Side-chain recognition of a Disks large PDZ domain by an antibody Fv

The target is a PDZ domain of Disks large homolog 1 from Caenorhabditis elegans.

Target sequence: PVQLVKGQNGLGFNIVGGEDNEPIYISFVLPGGVADLSGNVKTGDVLLEVNGVVLRNATHKEAAEALRNAGNPVYLTLQYRP

Starting Fv, with heavy chain (HC) and light chain (LC) each numbered sequentially: VH: QVQLVQSGAEVKKPGSSVKVSCKASGGSISDNEISWVRQAPGQGLEWMGWINPILGLANYAQKFQGRVIITADESSNTAYMELNSLKSEDTAVYYCAKSSRSGKSIKGLKVAIWLGIWGQGTMVTVSS VL: DIVLTQTPLSLPVSLGDQASISCRSSQSVVNRRGYSSLHWYLQKPGQSPKLLIYKISKRASGVPDRFSGSGSGTDFTLKISRVEAEDLGVYFCSQMDRPHQATFGAGTKLELK

Predicted starting complex, target first:
Amino acid sequence: PVQLVKGQNGLGFNIVGGEDNEPIYISFVLPGGVADLSGNVKTGDVLLEVNGVVLRNATHKEAAEALRNAGNPVYLTLQYRP
Amino acid sequence: QVQLVQSGAEVKKPGSSVKVSCKASGGSISDNEISWVRQAPGQGLEWMGWINPILGLANYAQKFQGRVIITADESSNTAYMELNSLKSEDTAVYYCAKSSRSGKSIKGLKVAIWLGIWGQGTMVTVSS
Amino acid sequence: DIVLTQTPLSLPVSLGDQASISCRSSQSVVNRRGYSSLHWYLQKPGQSPKLLIYKISKRASGVPDRFSGSGSGTDFTLKISRVEAEDLGVYFCSQMDRPHQATFGAGTKLELK
Repeated sequence: PVQLVKGQNGLGFNIVGGEDNEPIYISFVLPGGVADLSGNVKTGDVLLEVNGVVLRNATHKEAAEALRNAGNPVYLTLQYRP
Repeated sequence: QVQLVQSGAEVKKPGSSVKVSCKASGGSISDNEISWVRQAPGQGLEWMGWINPILGLANYAQKFQGRVIITADESSNTAYMELNSLKSEDTAVYYCAKSSRSGKSIKGLKVAIWLGIWGQGTMVTVSS
Repeated sequence: DIVLTQTPLSLPVSLGDQASISCRSSQSVVNRRGYSSLHWYLQKPGQSPKLLIYKISKRASGVPDRFSGSGSGTDFTLKISRVEAEDLGVYFCSQMDRPHQATFGAGTKLELK
């Protein structure tokens, strides 16, 4: 699990996926943002949970909403994918 | 069906700013990223940046970093692009475009993104 | 940064001709896990660009089957088997699967001889 606190750019990453039963992936990490500075969020990681909300079958919009609605601190469960 | 309707043409003096609006109808502005792309007369397409309205995250092409601000207002279902310190070279048609996505694999790809829906464009003319 | 180089920049044709437009990228645009892929847009005179081909070879809704896209790695091609008047305009290739870095080729103007 990764713990982040939202900053002025939120968590500082974008997502893709959630279409046709595909997982949610980290697609972009803003340089200098919260996620980048943590060193624990990498492009290509699978996002599995946000504050206990399981994203296995989430649509893109549902995953984005879960990230937006998560209160600080935000706990992410990520799966590294080489 | 989602449509993007942009604000009308603008004539501006050098050194001023312009703010172009992009209102979605038939769907939400926040479902996907909104990109801004410009086209100077007789020239090609130049990507300026995008916003993810739900995540509150914007990213800009290096050329425009520091001069462009892209925002979105979910309550009015409208995205905005503001370009500051205008020069004559900024004379162009400015387009907003909404991302579309697919998750189906094509030769090892799981997800693809393209600009599926474009606004009608807003002509901004910068002249003295 | 990915650079997309289109050739030719101008393609004069007669109606009924075959047409072929090339797009070469400076780096691979085909990745796993939702990274970039290559797309084509058509901008008819006086209009906004419209999606023509996505994911290298998939035709957008309403696009006739005389349009085909192909390619892999860094080399991509758009072909029109029989050019019609409605096909005239400027064709742009683009990569968009990396949301922080969207780029377009310079465009190829398909025009009558």

All structures, and all verdicts on whether binding rises, falls or holds, are computed rather than measured.

The HC Arg101Tyr + HC Lys107Arg mutant is predicted to enhance affinity. In CDR-H3, HC Arg101 lies against target Glu19 and His60 and hydrogen-bonds to the histidine. Tyrosine preserves these contacts and adds target Val16, plausibly because its ring offers a broad nonpolar face while retaining a polar tip. HC Glu33 also gains a hydrogen bond to target His60. HC position 107 makes no lasting contact with either side chain. The pair becomes the working design.

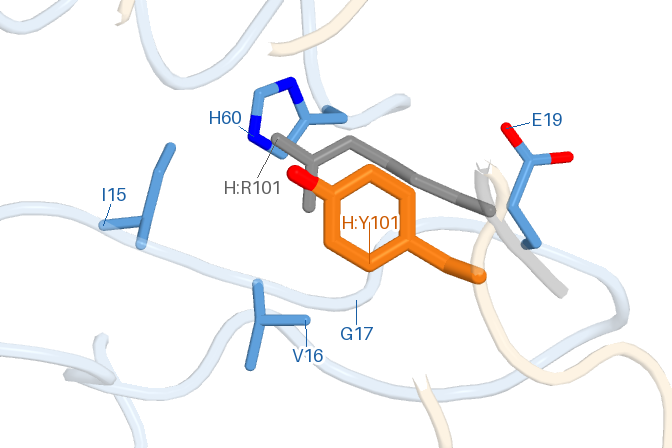
HC Arg101Tyr near target Val16, Glu19 and His60, with the old side chain gray, the new one orange and target residues blue. Only one of the repeated predictions is pictured each time, with dashes for its possible hydrogen bonds; only those that persist from model to model count as bonds in the text.

HC Asn32Gln + HC Asn52Phe + HC Gly108Ala may well bind much less tightly than the working design, by prediction. In CDR-H2, HC Asn52 hydrogen-bonds to Asn14 on a target strand. Phenylalanine cannot do so and rests instead against helical His60 and Ala64, apparently a poor exchange. HC position 32 still only grazes the target, and HC position 108 stays clear.

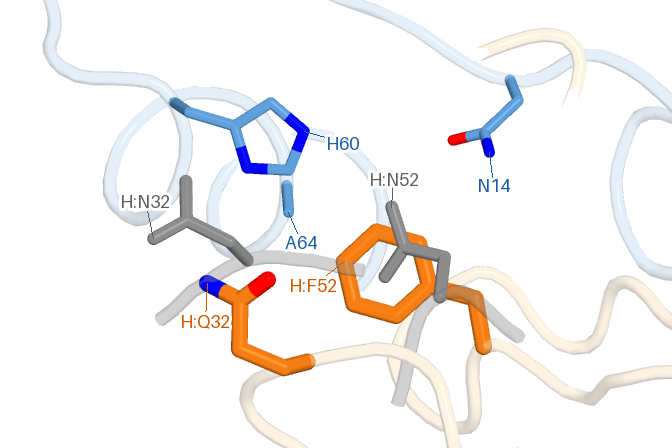
HC Asn52Phe and HC Asn32Gln with target Asn14, His60 and Ala64.

Under HC Glu33Tyr + HC Val111Gln, the interface is expected to become much weaker. HC Glu33, in CDR-H1, hydrogen-bonds to target Asn14 and His60; tyrosine leans on them and bonds to the target Ile15 backbone instead. Glutamine gives up the nonpolar contact of HC Val111 with target Val16 and Tyr25. The Fv shifts, and HC Trp50 leaves target Asn14 and Phe28. Either mutation could be responsible.

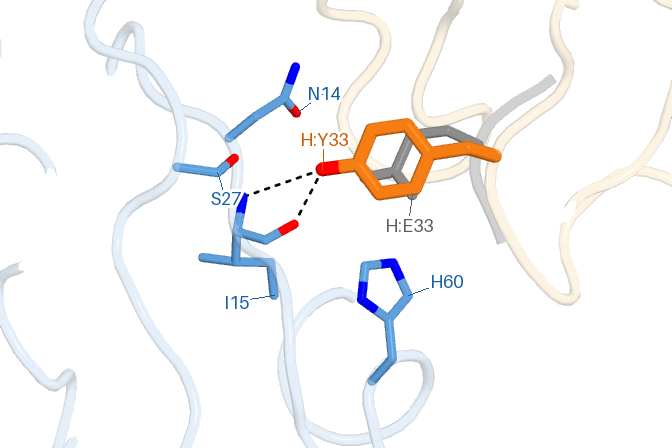
HC Glu33Tyr with target Asn14, Ile15, Ser27 and His60.

The computed effect of HC Leu55Asp + HC Ser102Asn + HC Leu109Tyr is to reduce binding sharply. HC Leu55 sits against Ala64 and Leu67 of the target helix, a nonpolar site ill suited to a carboxylate, and aspartate ends up by target Gly10. HC position 109 loses target Tyr25, and HC position 102 loses a marginal contact. The binder moves, breaking the salt bridge between HC Asp31 and target Lys61.

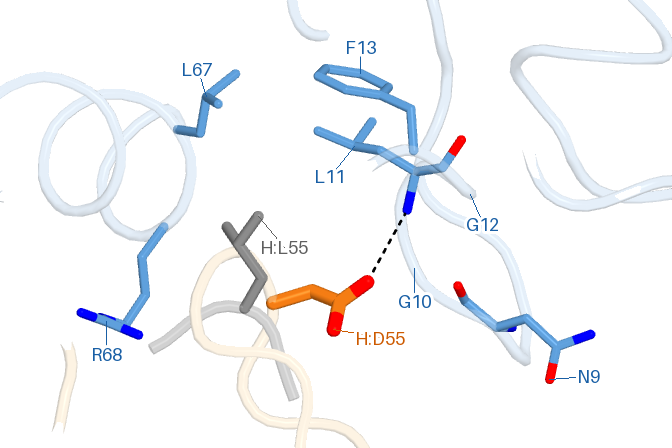
HC Leu55Asp with target Gly10, Leu67 and neighboring residues.

In the modelled complex, HC Ile54Met + LC Arg33Glu lowers affinity. Methionine keeps isoleucine's contacts with target Ala64, Glu65 and Arg68 but misses Lys61. In CDR-L1, LC Arg33 touches target Thr43 and Gly44 and hydrogen-bonds to the Thr43 backbone. Glutamate, which cannot donate such a bond, disengages. The pose shifts, and both losses may contribute.

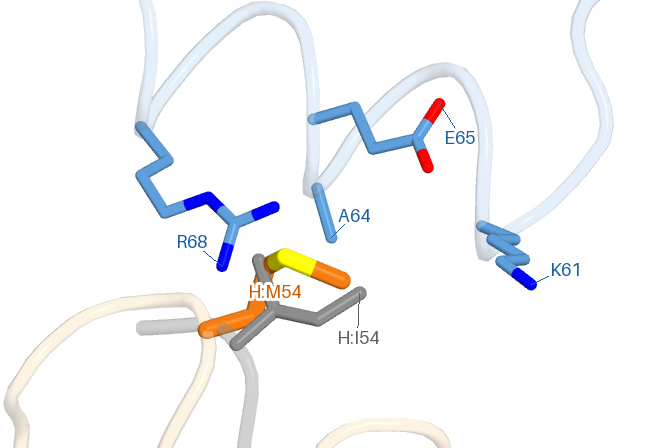
HC Ile54Met with target Lys61, Ala64, Glu65 and Arg68.

HC Ser30Gln + HC Leu57Ser + HC Ser105Tyr is likely, in the prediction, to bind far less tightly. No reliable complex emerges, so only the original contacts offer clues. HC Ser30 merely brushes target Lys61, and HC Ser105 makes a backbone hydrogen bond with target Glu22. HC Leu57, however, covers target Phe13, Asn14, Phe28 and Leu30, a largely hydrophobic patch that serine is probably too small and polar to fill.

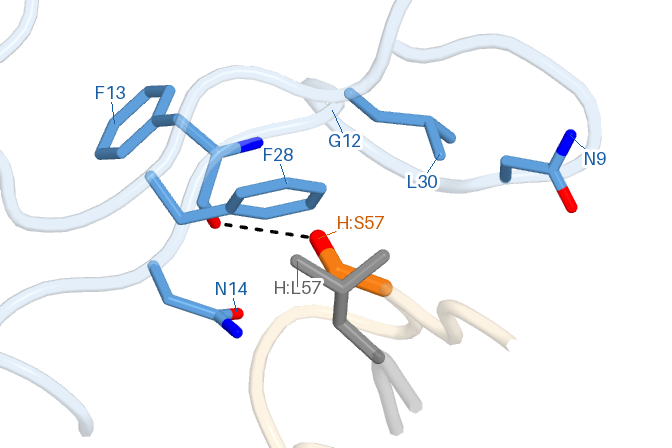
HC Leu57Ser with target Phe13, Asn14, Phe28 and Leu30.

With HC Asn52His + HC Leu55Gln + HC Lys104Asn, the predicted interface weakens greatly, and again the binder cannot be placed with confidence. The mutations alter the hydrogen-bonding partner of target Asn14, the leucine against target Ala64 and Leu67, and a lysine beside target Asp20. Disturbing neighboring polar and nonpolar anchors in CDR-H2 is a plausible cause.

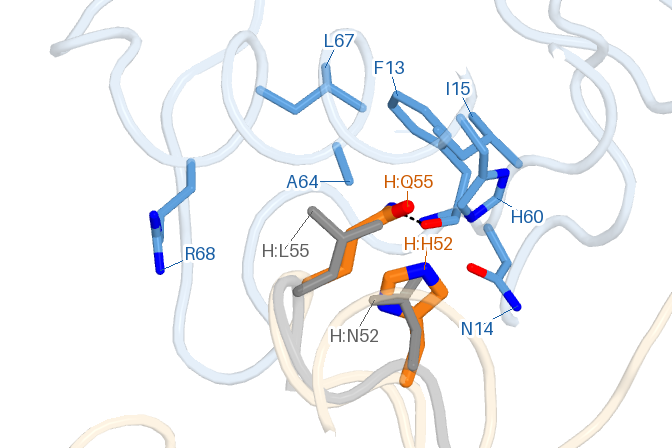
HC Leu55Gln and HC Asn52His with target Asn14, Ala64 and Leu67.

HC Asn32His + HC Leu55Asn + HC Ile113Lys cuts predicted binding severely and yields no trustworthy pose. HC Asn32 has little contact to lose, but HC Leu55 lies on the target helix and HC Ile113 on target Val16. Replacing both with polar residues probably sacrifices hydrophobic burial.

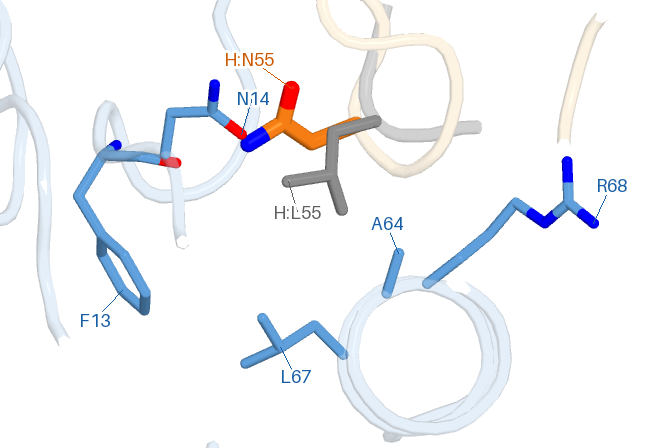
HC Leu55Asn, laid onto the working design's pose, with target Ala64 and Leu67.

The HC Asp31Tyr + HC Ser105Gly + HC Val111Ala mutant is computed to be affinity-reducing. Tyrosine in CDR-H1 contacts target His60, Lys61 and Glu65, with new hydrogen bonds, but forfeits aspartate's salt bridge to Lys61. Glycine loses the backbone bond to target Glu22, and alanine reaches target Val16 but no longer Tyr25. The new contacts seem not to repay these losses.

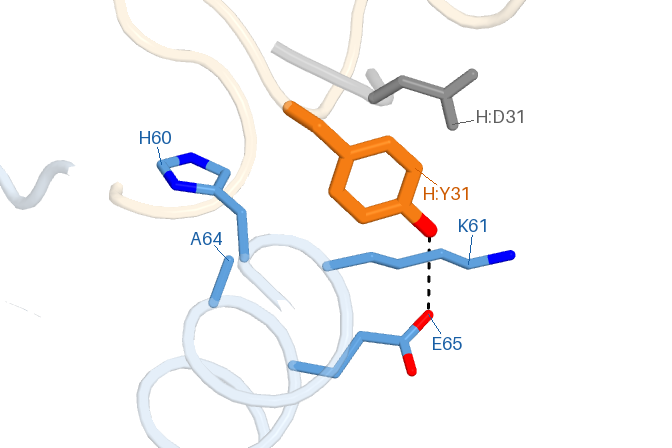
HC Asp31Tyr with target His60, Lys61, Ala64 and Glu65.

Modelling suggests that HC Ile54Tyr + HC Tyr101Ser + HC Lys110Leu binds far less tightly than the working design. Tyrosine at HC position 54 stays on the target helix but misses Lys61, and HC position 110 loses only glancing contacts. Serine at HC position 101 abandons target Val16, Glu19 and His60 altogether, probably because it lacks the reach of arginine or tyrosine. The pose shifts and the HC Asp31 salt bridge disappears.

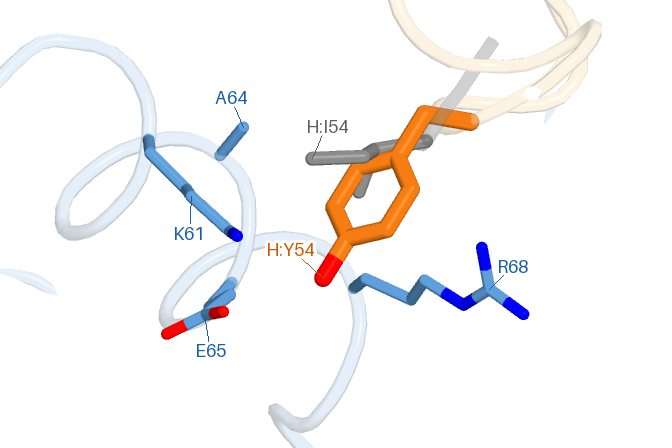
HC Ile54Tyr with target Lys61, Ala64, Glu65 and Arg68.

Under HC Gly56Asp + HC Gly103Tyr + HC Ser105Arg, the interface is predicted to become stronger. Where HC Gly103 only skims a target loop, tyrosine spreads over target Val16, Gly17, Glu22 and Tyr25. HC Arg105 trades the backbone bond with target Glu22 for packing on Tyr25 and Arg81, despite the nearby like charge. HC Asp56 lightly meets the target loop from Gln8 to Gly10, and in the shifted pose HC Ala58 forms a backbone hydrogen bond with target Asn9. Broader CDR-H3 packing is a likely source of the gain, though no mutation is tested separately. All three enter the working design.

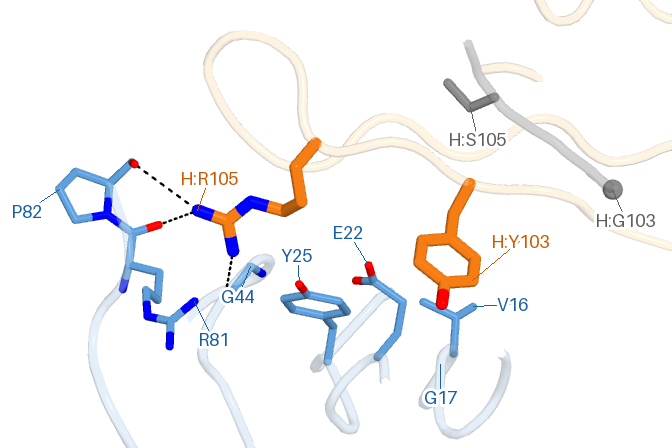
HC Gly103Tyr and HC Ser105Arg with target Val16, Glu22, Tyr25 and Arg81, the old binder laid onto the new pose.

HC Ala58Thr + HC Ser99Val leaves predicted binding essentially as it was. Threonine keeps the backbone bond to target Asn9 and adds a hydrogen bond to the same residue, which may do little more than replace one with water. HC position 99 remains out of contact. Elsewhere, HC Asp31, Trp50 and Leu57 gain packing, while HC Leu109 leaves target Ser27. Neither mutation is kept at this step.

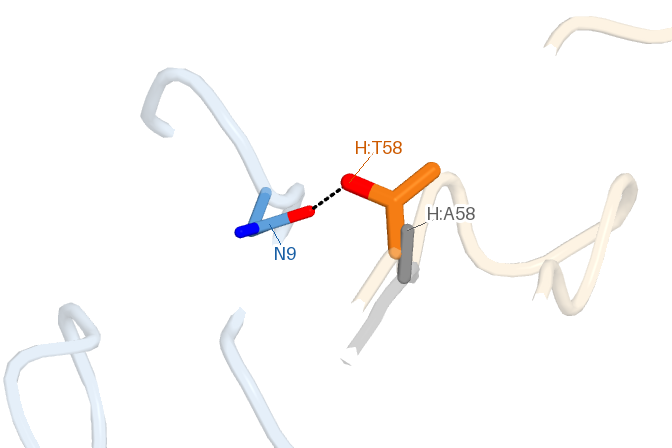
HC Ala58Thr with target Asn9.

For the complex as modelled, HC Ser99Val + LC Arg33Asp + LC Pro99Met is affinity-enhancing. In CDR-L3, LC Pro99 touches target Phe28, and the longer, flexible methionine extends that nonpolar contact to Pro31. LC Arg33 is already disengaged in this pose, and neither its replacement nor HC Val99 makes a lasting contact. The changes elsewhere resemble those of the preceding, neutral mutant, which also carries HC Ser99Val. This points to the LC mutations, most plausibly the methionine. All three are carried forward.

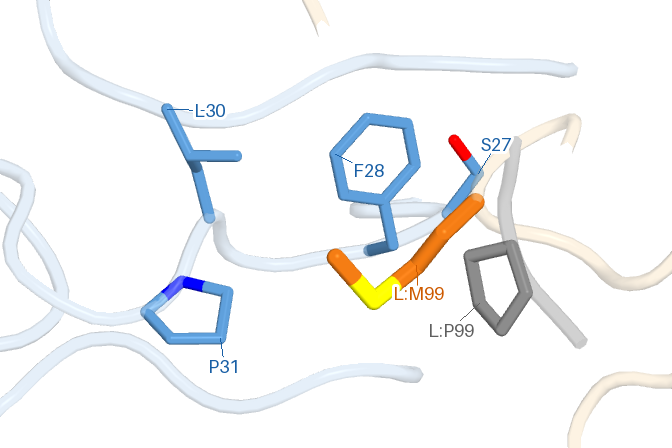
LC Pro99Met with target Ser27, Phe28, Leu30 and Pro31.

HC Glu33Ala + HC Gly108Leu + HC Leu109Arg may well bind much more loosely, according to the calculation. Alanine removes the hydrogen bond to target Asn14, and leucine at HC position 108 finds no partner. HC Leu109 rests on target Val16, Tyr25 and Gly44, whereas charged arginine leaves this patch. HC Tyr103 also loses target Tyr25, suggesting that these CDR-H3 contacts support one another.

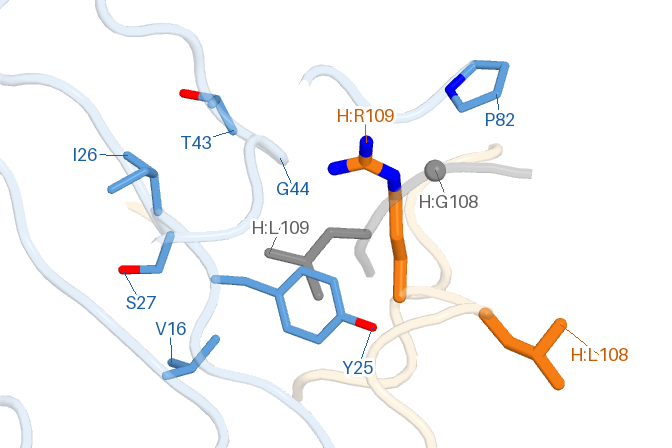
HC Leu109Arg and HC Gly108Leu with target Val16, Tyr25, Gly44 and Pro82.

With HC Glu33Tyr + HC Leu55Ser + HC Leu57Lys, the interface is expected to weaken markedly. Tyrosine touches target Asn14 without glutamate's hydrogen bond. Serine leaves target Ala64 and Leu67, and lysine retains only target Asn9 from the broad footprint of HC Leu57. HC Trp50 and Asp31 also lose their packing and salt bridge, respectively, consistent with the two leucines helping to seat the heavy chain.

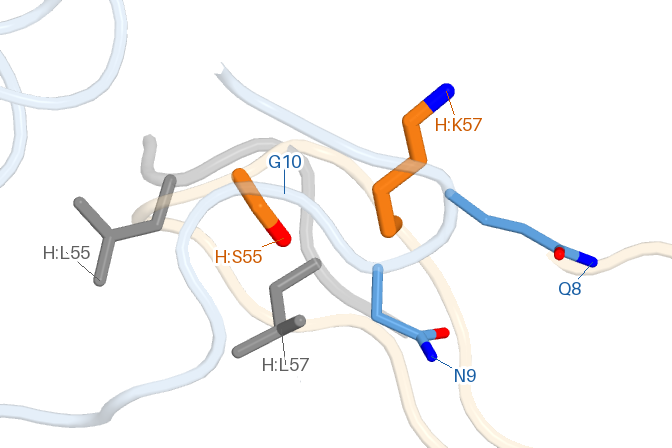
HC Leu57Lys and HC Leu55Ser with target Gln8, Asn9 and Gly10, the old binder laid onto the new pose.

The best design overall carries HC Gly56Asp + HC Ser99Val + HC Arg101Tyr + HC Gly103Tyr + HC Ser105Arg + HC Lys107Arg + LC Arg33Asp + LC Pro99Met. It has a confidently modelled interface and is predicted to bind far better than the starting Fv.

Final sequence: VH: QVQLVQSGAEVKKPGSSVKVSCKASGGSISDNEISWVRQAPGQGLEWMGWINPILDLANYAQKFQGRVIITADESSNTAYMELNSLKSEDTAVYYCAKVSYSYKRIRGLKVAIWLGIWGQGTMVTVSS VL: DIVLTQTPLSLPVSLGDQASISCRSSQSVVNRDGYSSLHWYLQKPGQSPKLLIYKISKRASGVPDRFSGSGSGTDFTLKISRVEAEDLGVYFCSQMDRMHQATFGAGTKLELK

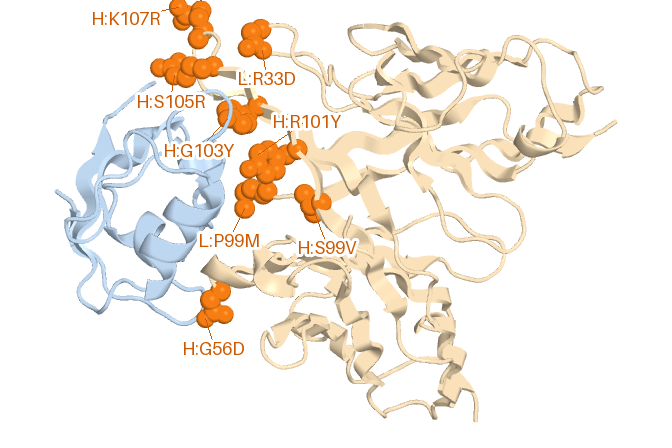
The final complex, with the target pale blue, the binder pale orange and side chains that differ from the start as orange spheres.

The predictions favor a hydrophobic CDR-H2 flanked by specific polar contacts, although each position is judged only within combined mutants. HC Ile54 and Leu55 suit the target helix around Ala64, while HC Trp50 and Leu57 cover target Asn14 and Phe28. HC Glu33 and Asn52 supply hydrogen bonds to target Asn14, and the acidic HC Asp31 and Glu74 pair with target Lys61 and Arg68. The favored additions are large side chains that extend the packing: tyrosines at HC positions 101 and 103, joining HC Leu109 around target Val16 and Tyr25; HC Arg105 against target Tyr25; and LC Met99 over target Phe28 and Pro31.

The predictions disfavor polar or charged replacements for HC Leu55 and Leu57, arginine or tyrosine in place of HC Leu109, a short side chain at HC position 101, and giving up the hydrogen bonds to target Asn14 or the salt bridge to target Lys61, even for an aromatic ring that makes new contacts.